# Side-chain changes in a minibinder against the Doc toxin

A loop tryptophan, with a proline beside it and several other aromatic rings nearby, marks this site on the bacterial toxin Doc (death on curing protein). The 92-residue minibinder discussed here meets it mainly through helix 5. All structures and binding outcomes below are computed, and none has been checked by experiment.

Target sequence: MNIVIAKLAQQEFNDSKEFYEIEQSGLGFRFEKEIENSLLRIKQFPNTWPIELGDVRHYFVHKFPYKILYSVQDDIILILAFAHQHRKPYYWIERINQKEE

Starting binder: MLSEEQIKKVKEELLKKLKESSEEKYEKIKSFSDKQLQALFKYVVEKLYPDEKIKEENLEQFANDQDVLVDFMYNGVLAYPDKVKEIIKKVR

Backbone model:
């Protein structure tokens, strides 16, 4: 099953990685590794992680205060967001609508 | 559902991960008995896997991969804080 990352989610990842690298040299790399490990867990076990809303599941990233929002649609795992845990709940919901454009 | 050995290993690894992310949740899970941890596992499994075939597949994966089981419990703790509180009060 293939992972597809929504454009806004990719931007969030890039921004978050840069933020951590500015905070401390090498921290952005460690953030990236934890995200990669999380995506492998989602790819291996797409139906294992808790549901957040409707068909959207979340996976909580280790060591960083982030969660990955995703949905399984047909044979694709769509990554909707790389969300800081303290962000407003469901701030990513409009991304589902933007995909319909 | 989990063996006594699995429960103890899972609790140990789960606490290590929680210590890095949330002191509040660390303290709550640190207080869990084996019975309370088993109750949380059962709740999350039943909540997520109403289809028996999918449930059995996930249970088999947990038996074969302790790291996945730890990740499952970590995500369960973070996703269901109200259930964690209920278990502290109602499961002995």
């Amino acid at each position: 099953m293939n992972i597809v990352i929504a454009k806004l989610a990719q931007q969030e990842f890039n921004d978050s990685k840069e933020f951590y690298e500015i905070e401390q040299s090498g921290l952005g790399f460690r953030f990236e590794k934890e995200i990669e490990n999380s995506l492998l867990r989602i790819k291996q076990f797409p139906n294992t992680w808790p549901i957040e809303l409707g068909d959207v599941r979340h996976y909580f990233v280790h060591k960083f205060p982030y969660k990955i929002l995703y949905s399984v649609q047909d044979d694709i795992i769509l990554i909707l967001a790389f969300a800081h845990q303290h962000r407003k709940p469901y701030y990513w919901i409009e991304r589902i609508n933007q995909k319909e454009e | 559902m989990l063996s006594e050995e699995q429960i103890k290993k899972v609790k140990e690894e789960l606490l290590k991960k929680l210590k890095e992310s949330s002191e509040e949740k660390y303290e709550k899970i640190k207080s869990f008995s084996d019975k309370q941890l088993q109750a949380l596992f059962k709740y999350v499994v039943e909540k997520l896997y109403p289809d028996e075939k999918i449930k059995e597949e996930n249970l088999e994966q947990f038996a074969n991969d302790q790291d996945v089981l730890v990740d499952f419990m970590y995500n369960g703790v973070l996703a269901y804080p109200d259930k964690v509180k209920e278990i502290i009060k109602k499961v002995r």

Each variant makes one change to the incumbent, the best design so far, and is compared with it. Target residues are marked as Doc's, and all others belong to the binder.

## 1. D65→Y

D65 sits in the loop before helix 5 and only grazes Doc's R41. With tyrosine here, the design ranks worse, so the starting binder remains the incumbent. The new ring lies against Doc's F45, and D67 gains a salt bridge to Doc's R41. Both look useful, so the contacts leave the decline unexplained.

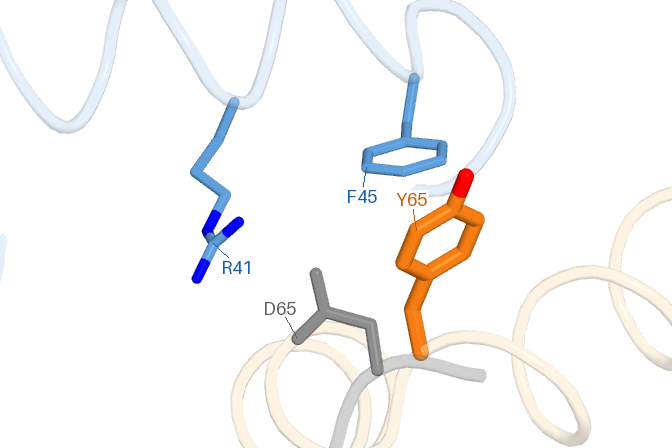
D65→Y beside Doc's R41 and F45, with the old side chain in gray, the new one in orange and target residues in blue. Each close-up shows one of several predicted models, with close polar atoms joined by dashes; some don't hold up in repeat predictions, and the text doesn't count them.

## 2. N75→Q

N75, on helix 5, nestles among Doc's W49, P50, Y59 and F60 and hydrogen-bonds to the backbone of that phenylalanine. Glutamine is predicted to boost binding, and this variant becomes the incumbent.

Q75 keeps the same partners, while Doc's H62 trades contacts with D71 and Y74 for contacts with E20. The extra methylene may let the amide reach the target backbone more comfortably while filling the space between the rings.

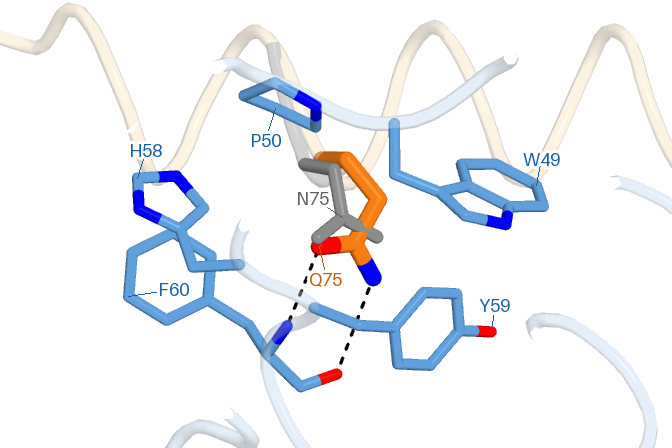
N75→Q among Doc's W49, P50, H58, Y59 and F60.

## 3. V68→D

V68, also on helix 5, rests against Doc's F45 and W49. Computed binding goes down sharply with aspartate, and valine stays. D68 forms a salt bridge with Doc's R41 and still meets Doc's F45, but loses the tryptophan. Stripping water from a carboxylate beside aromatic rings probably costs more than the ion pair returns.

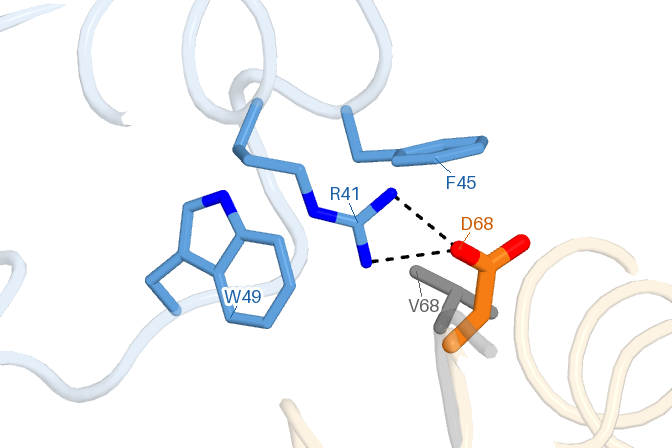
V68→D with Doc's R41, F45 and W49.

## 4. A79→G

The methyl group of A79, on helix 5, touches Doc's P50. The glycine variant comes out behind in the prediction and is dropped. G79 loses the proline and only brushes Doc's H58 and F60. The missing nonpolar contact is a likely cause, and glycine's flexibility may also weaken the helix.

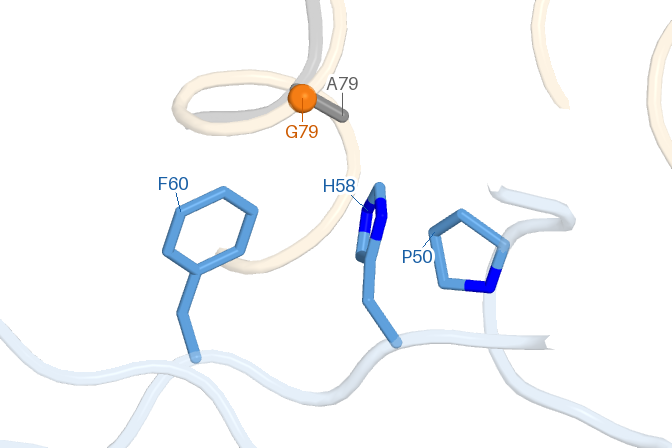
A79→G near Doc's P50, H58 and F60.

## 5. V68→F

Here an aromatic ring replaces the valine that contacts Doc's F45 and W49. The variant ranks worse than the incumbent. F68 keeps both partners and reaches Doc's T48, as does F72, but that threonine loses its backbone hydrogen bond with Y49 and its packing with F62. The bulkier side chain seems to gain contact at its neighbors' expense.

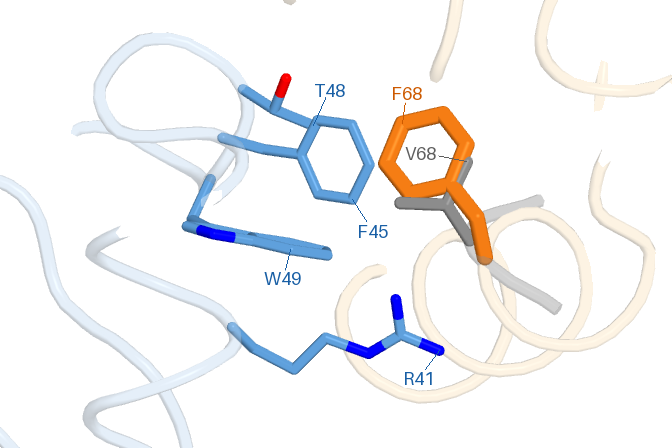
V68→F alongside Doc's R41, F45, T48 and W49.

## 6. V68→R

The same valine, next to Doc's F45 and W49, now becomes a long, positively charged residue. This is predicted to diminish binding greatly, so V68 is retained.

R68 touches Doc's F45 and hydrogen-bonds to Doc's T48, but leaves the tryptophan. Packing also disappears between K17 and Doc's H62 and between Q61 and Doc's F45. With both charges faring worse than phenylalanine, the position appears to suit a compact, nonpolar group.

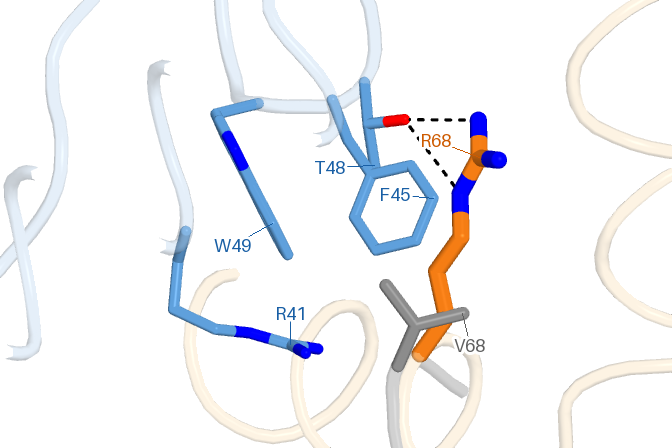
V68→R alongside Doc's R41, F45, T48 and W49.

## 7. L78→F

L78, late in helix 5, leans on Doc's F60. Computed binding goes up with phenylalanine, which joins Q75 in the incumbent. F78 keeps that contact and extends to Doc's Q85, while S21 gains a hydrogen bond to the backbone of Doc's K63. A broad, flat ring plausibly covers the target's phenylalanine better than leucine does.

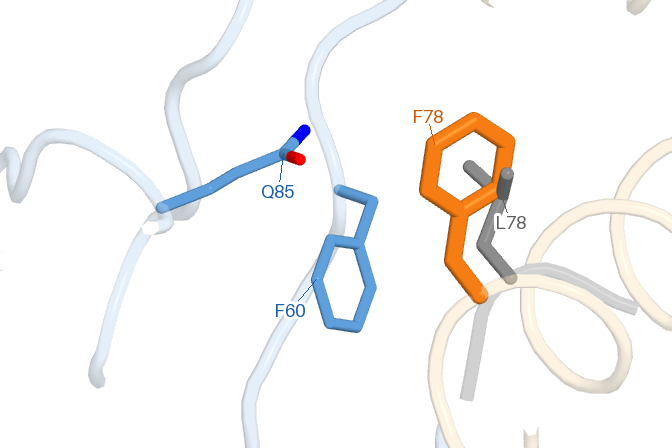
L78→F with Doc's F60 and Q85.

## 8. Q75→V

Q75 contacts Doc's W49, P50, Y59 and F60, with a hydrogen bond to the backbone of the last. Valine ranks far worse and is not kept. The modeling gives no reliable placement for this binder, so its contacts cannot be read. Valine is short and has no amide, so it presumably gives up both reach and the hydrogen bond.

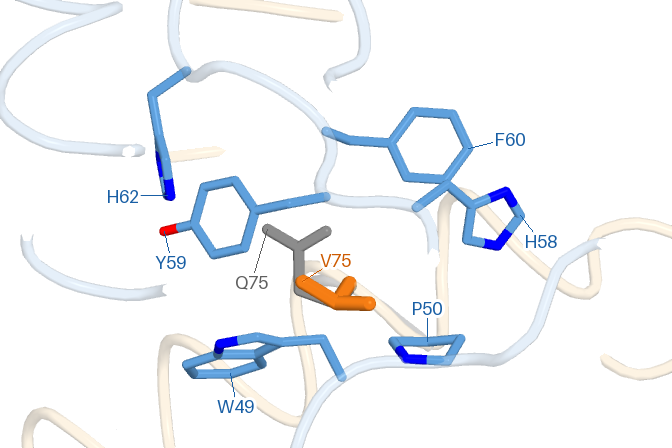
Q75→V, laid onto the earlier design's pose, among Doc's W49, P50, Y59 and F60.

## 9. S21→G

S21, on helix 1, hydrogen-bonds to the backbone of Doc's K63. Glycine leaves predicted binding essentially unchanged, and the incumbent keeps its serine. G21 makes no consistent contact with the target, which suggests that the bond is worth little, perhaps because water can replace it.

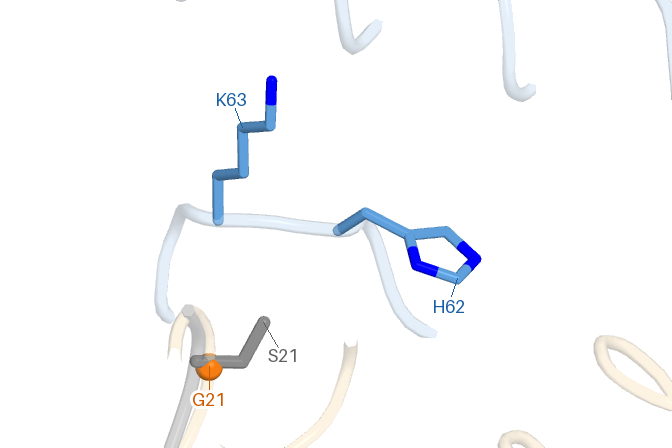
S21→G near Doc's H62 and K63.

## 10. D67→W

In the incumbent, D67 on helix 5 makes only glancing contact with Doc's R41. Tryptophan comes out far behind in the prediction and is discarded. W67 hardly engages the arginine either, and Y80 loses its packing against Doc's P50. Removing a negative charge near arginine while adding unsupported bulk may hurt, though the contacts do not account for so large a drop.

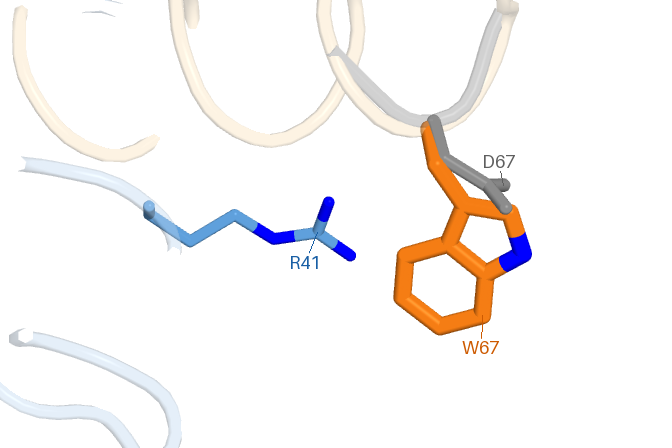
D67→W beside Doc's R41.

## 11. Y74→H

Y74 projects from helix 5 onto Doc's H62. With histidine, computed binding goes down steeply, and tyrosine stays. No dependable bound arrangement emerges for the variant. The smaller, more polar ring may be a poor partner for the target's histidine, but that is conjecture.

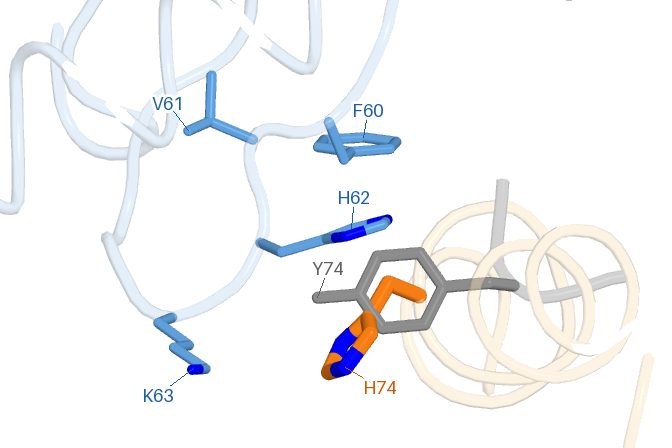
Y74→H with Doc's F60, V61, H62 and K63.

## 12. D71→R

D71, on helix 5, forms a salt bridge with Doc's R41, lies against Doc's W49 and Y59, and hydrogen-bonds to Doc's Y59 and H62. Reversing its charge ranks far worse, leaving the incumbent in place. The variant's position on the target is too uncertain to interpret. Repulsion between the new arginine and Doc's R41 is a reasonable guess.

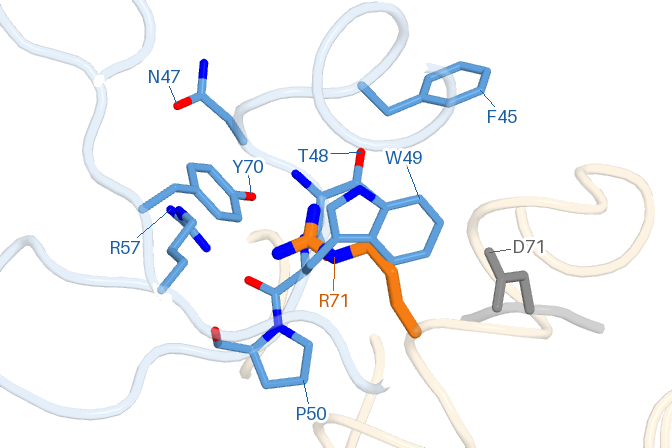
D71→R, laid onto the earlier design's pose, with Doc's F45, T48, W49, P50 and R57.

## 13. E20→Y

E20, on helix 1, lies along Doc's K63. The tyrosine variant ranks about level and is not adopted. Y20 only skims Doc's K63, F64 and P65. K17 gains hydrogen bonds to Doc's H62 and K63, while S21, Y49 and N58 lose theirs to the target. These gains and losses may roughly cancel.

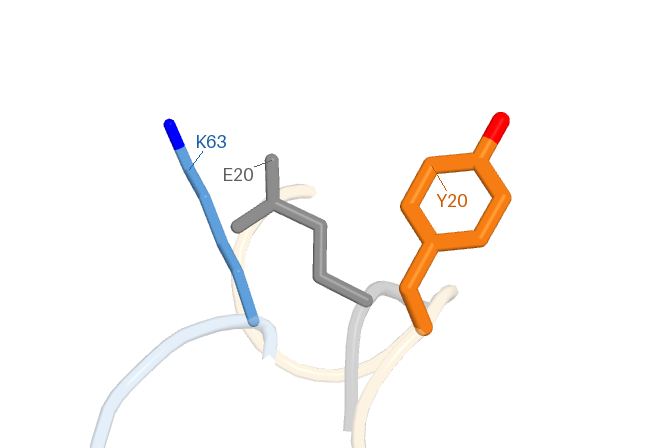
E20→Y beside Doc's K63, with the old binder laid onto the new pose.

## 14. L48→T

The binder's L48, on helix 3, touches Doc's P50. Threonine comes out ahead in the prediction and is carried forward with Q75 and F78.

The binder's T48 now meets Doc's W49 and P50, and its backbone hydrogen-bonds to Doc's R57. The binder's own P50 reaches Doc's I51 and the D67 backbone bonds to Doc's R41, although F78 loses Doc's Q85. A smaller side chain probably lets this stretch of the binder settle closer to the target.

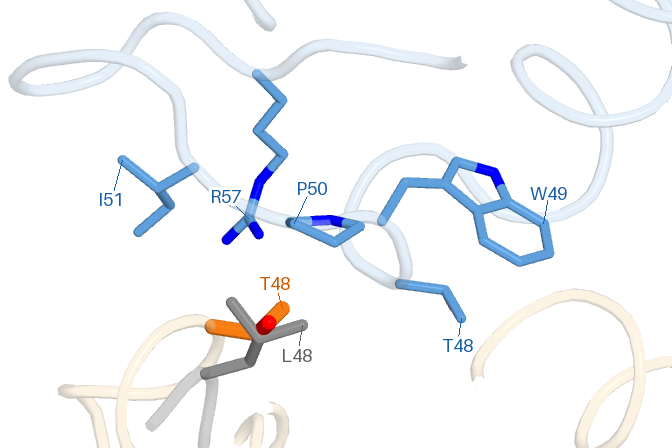
The binder's L48→T with Doc's T48, W49, P50, I51 and R57.

## 15. Y74→Q

Y74 still rests on Doc's H62 in the new incumbent. Glutamine is predicted to diminish binding and is set aside. Q74 scarcely reaches the histidine, and K17, E20 and S21 lose contacts with Doc's H62 and K63, though Y80 gains a hydrogen bond to the backbone of Doc's I51. The tyrosine ring may help seat the histidine's loop against helix 1.

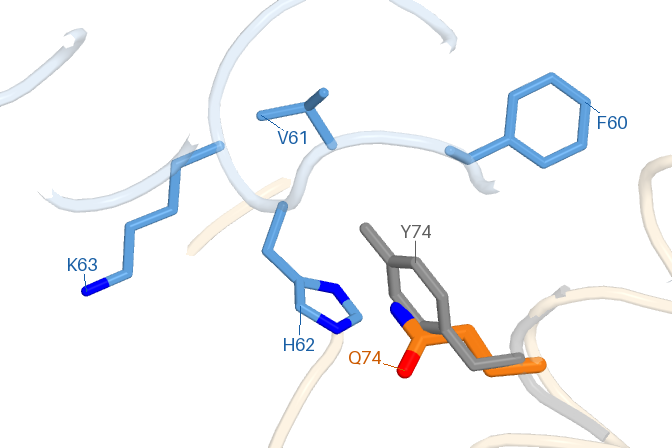
Y74→Q with Doc's F60, V61, H62 and K63.

## 16. Q75→N

This change restores the starting residue where Q75 contacts Doc's W49, P50, Y59 and F60. The variant ranks worse, so glutamine remains.

N75 keeps the hydrogen bond to Doc's F60 and adds one from its own backbone to Doc's H58, but no longer packs against Doc's W49 or F60. F78 also loses that phenylalanine, and D71 its bond to Doc's H62. As in variant 2, the longer amide seems to fit better.

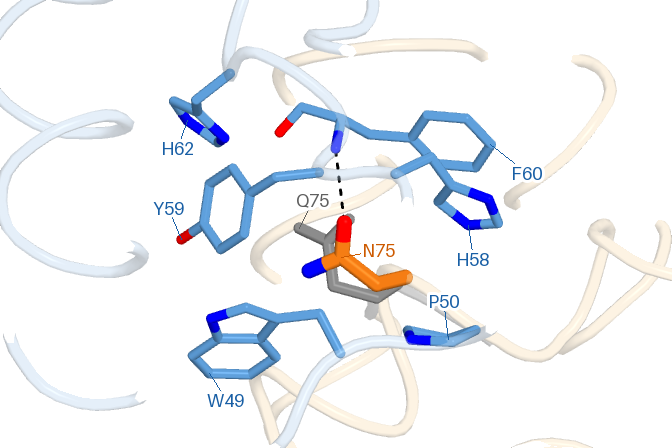
Q75→N among Doc's W49, P50, H58, Y59, F60 and H62.

## 17. F78→Y

F78 sits against Doc's F60, and this change adds a hydroxyl to its ring. Computed binding holds about steady, and phenylalanine is kept. Y78 makes the same contact, so the ring likely does the work while the hydroxyl finds no partner on the target.

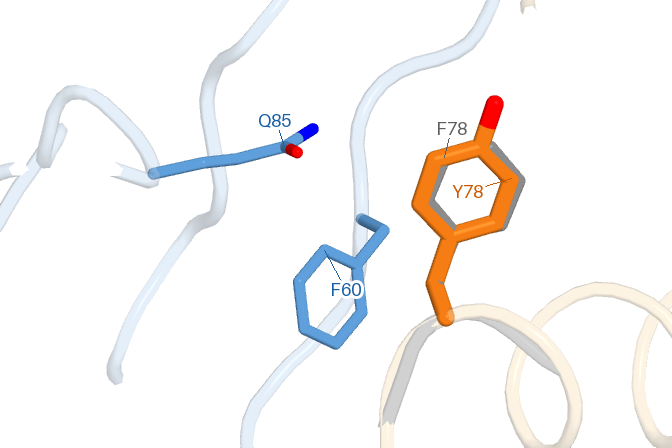
F78→Y with Doc's F60 and Q85.

## 18. D71→W

D71 pairs with Doc's R41, touches Doc's W49 and hydrogen-bonds to Doc's Y59 and H62. Tryptophan comes out roughly even in the prediction, and the incumbent stands.

W71 gives up those polar bonds but packs against Doc's R41, W49 and H62. K17 and E20 gain hydrogen bonds to that histidine, while A79 loses Doc's P50. Broad ring contact, possibly including a cation–π interaction, may make up for the salt bridge.

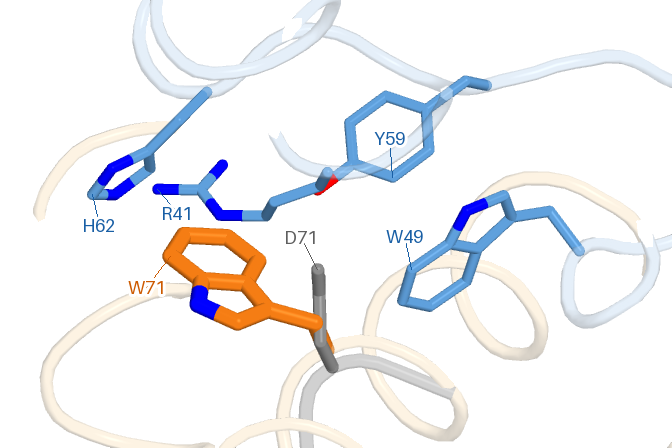
D71→W among Doc's R41, W49, Y59 and H62.

## What Doc wants from a binder

The best design overall is variant 14, which combines N75→Q, L78→F and L48→T. It ranks far better than the start, and its interface is predicted with confidence.

Final binder: MLSEEQIKKVKEELLKKLKESSEEKYEKIKSFSDKQLQALFKYVVEKTYPDEKIKEENLEQFANDQDVLVDFMYQGVFAYPDKVKEIIKKVR

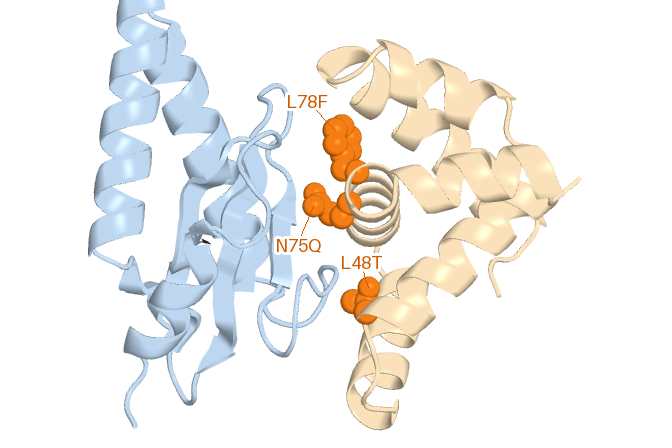
The final complex, with Doc in pale blue, the binder in pale orange and the side chains that differ from the start as orange spheres.

The predictions favor an interface carried by helix 5. At binder position 75 they prefer glutamine, which reaches the backbone of Doc's F60 while packing among the surrounding rings. They also favor phenylalanine or tyrosine at 78 against Doc's F60, tyrosine at 74 against Doc's H62, compact valine at 68 against Doc's F45, and alanine at 79 against Doc's P50. Near Doc's R41, aspartate suits position 67, and either aspartate or tryptophan suits 71. Outside this helix, threonine is preferred to leucine at binder position 48, while 20 and 21 tolerate the changes tried.

The largest predicted penalties come from charge at 68, arginine at 71, valine at 75, histidine at 74 and tryptophan at 67. Tyrosine at 65, phenylalanine at 68, glutamine at 74, asparagine at 75 and glycine at 79 are also disfavored, even where they bring new contacts.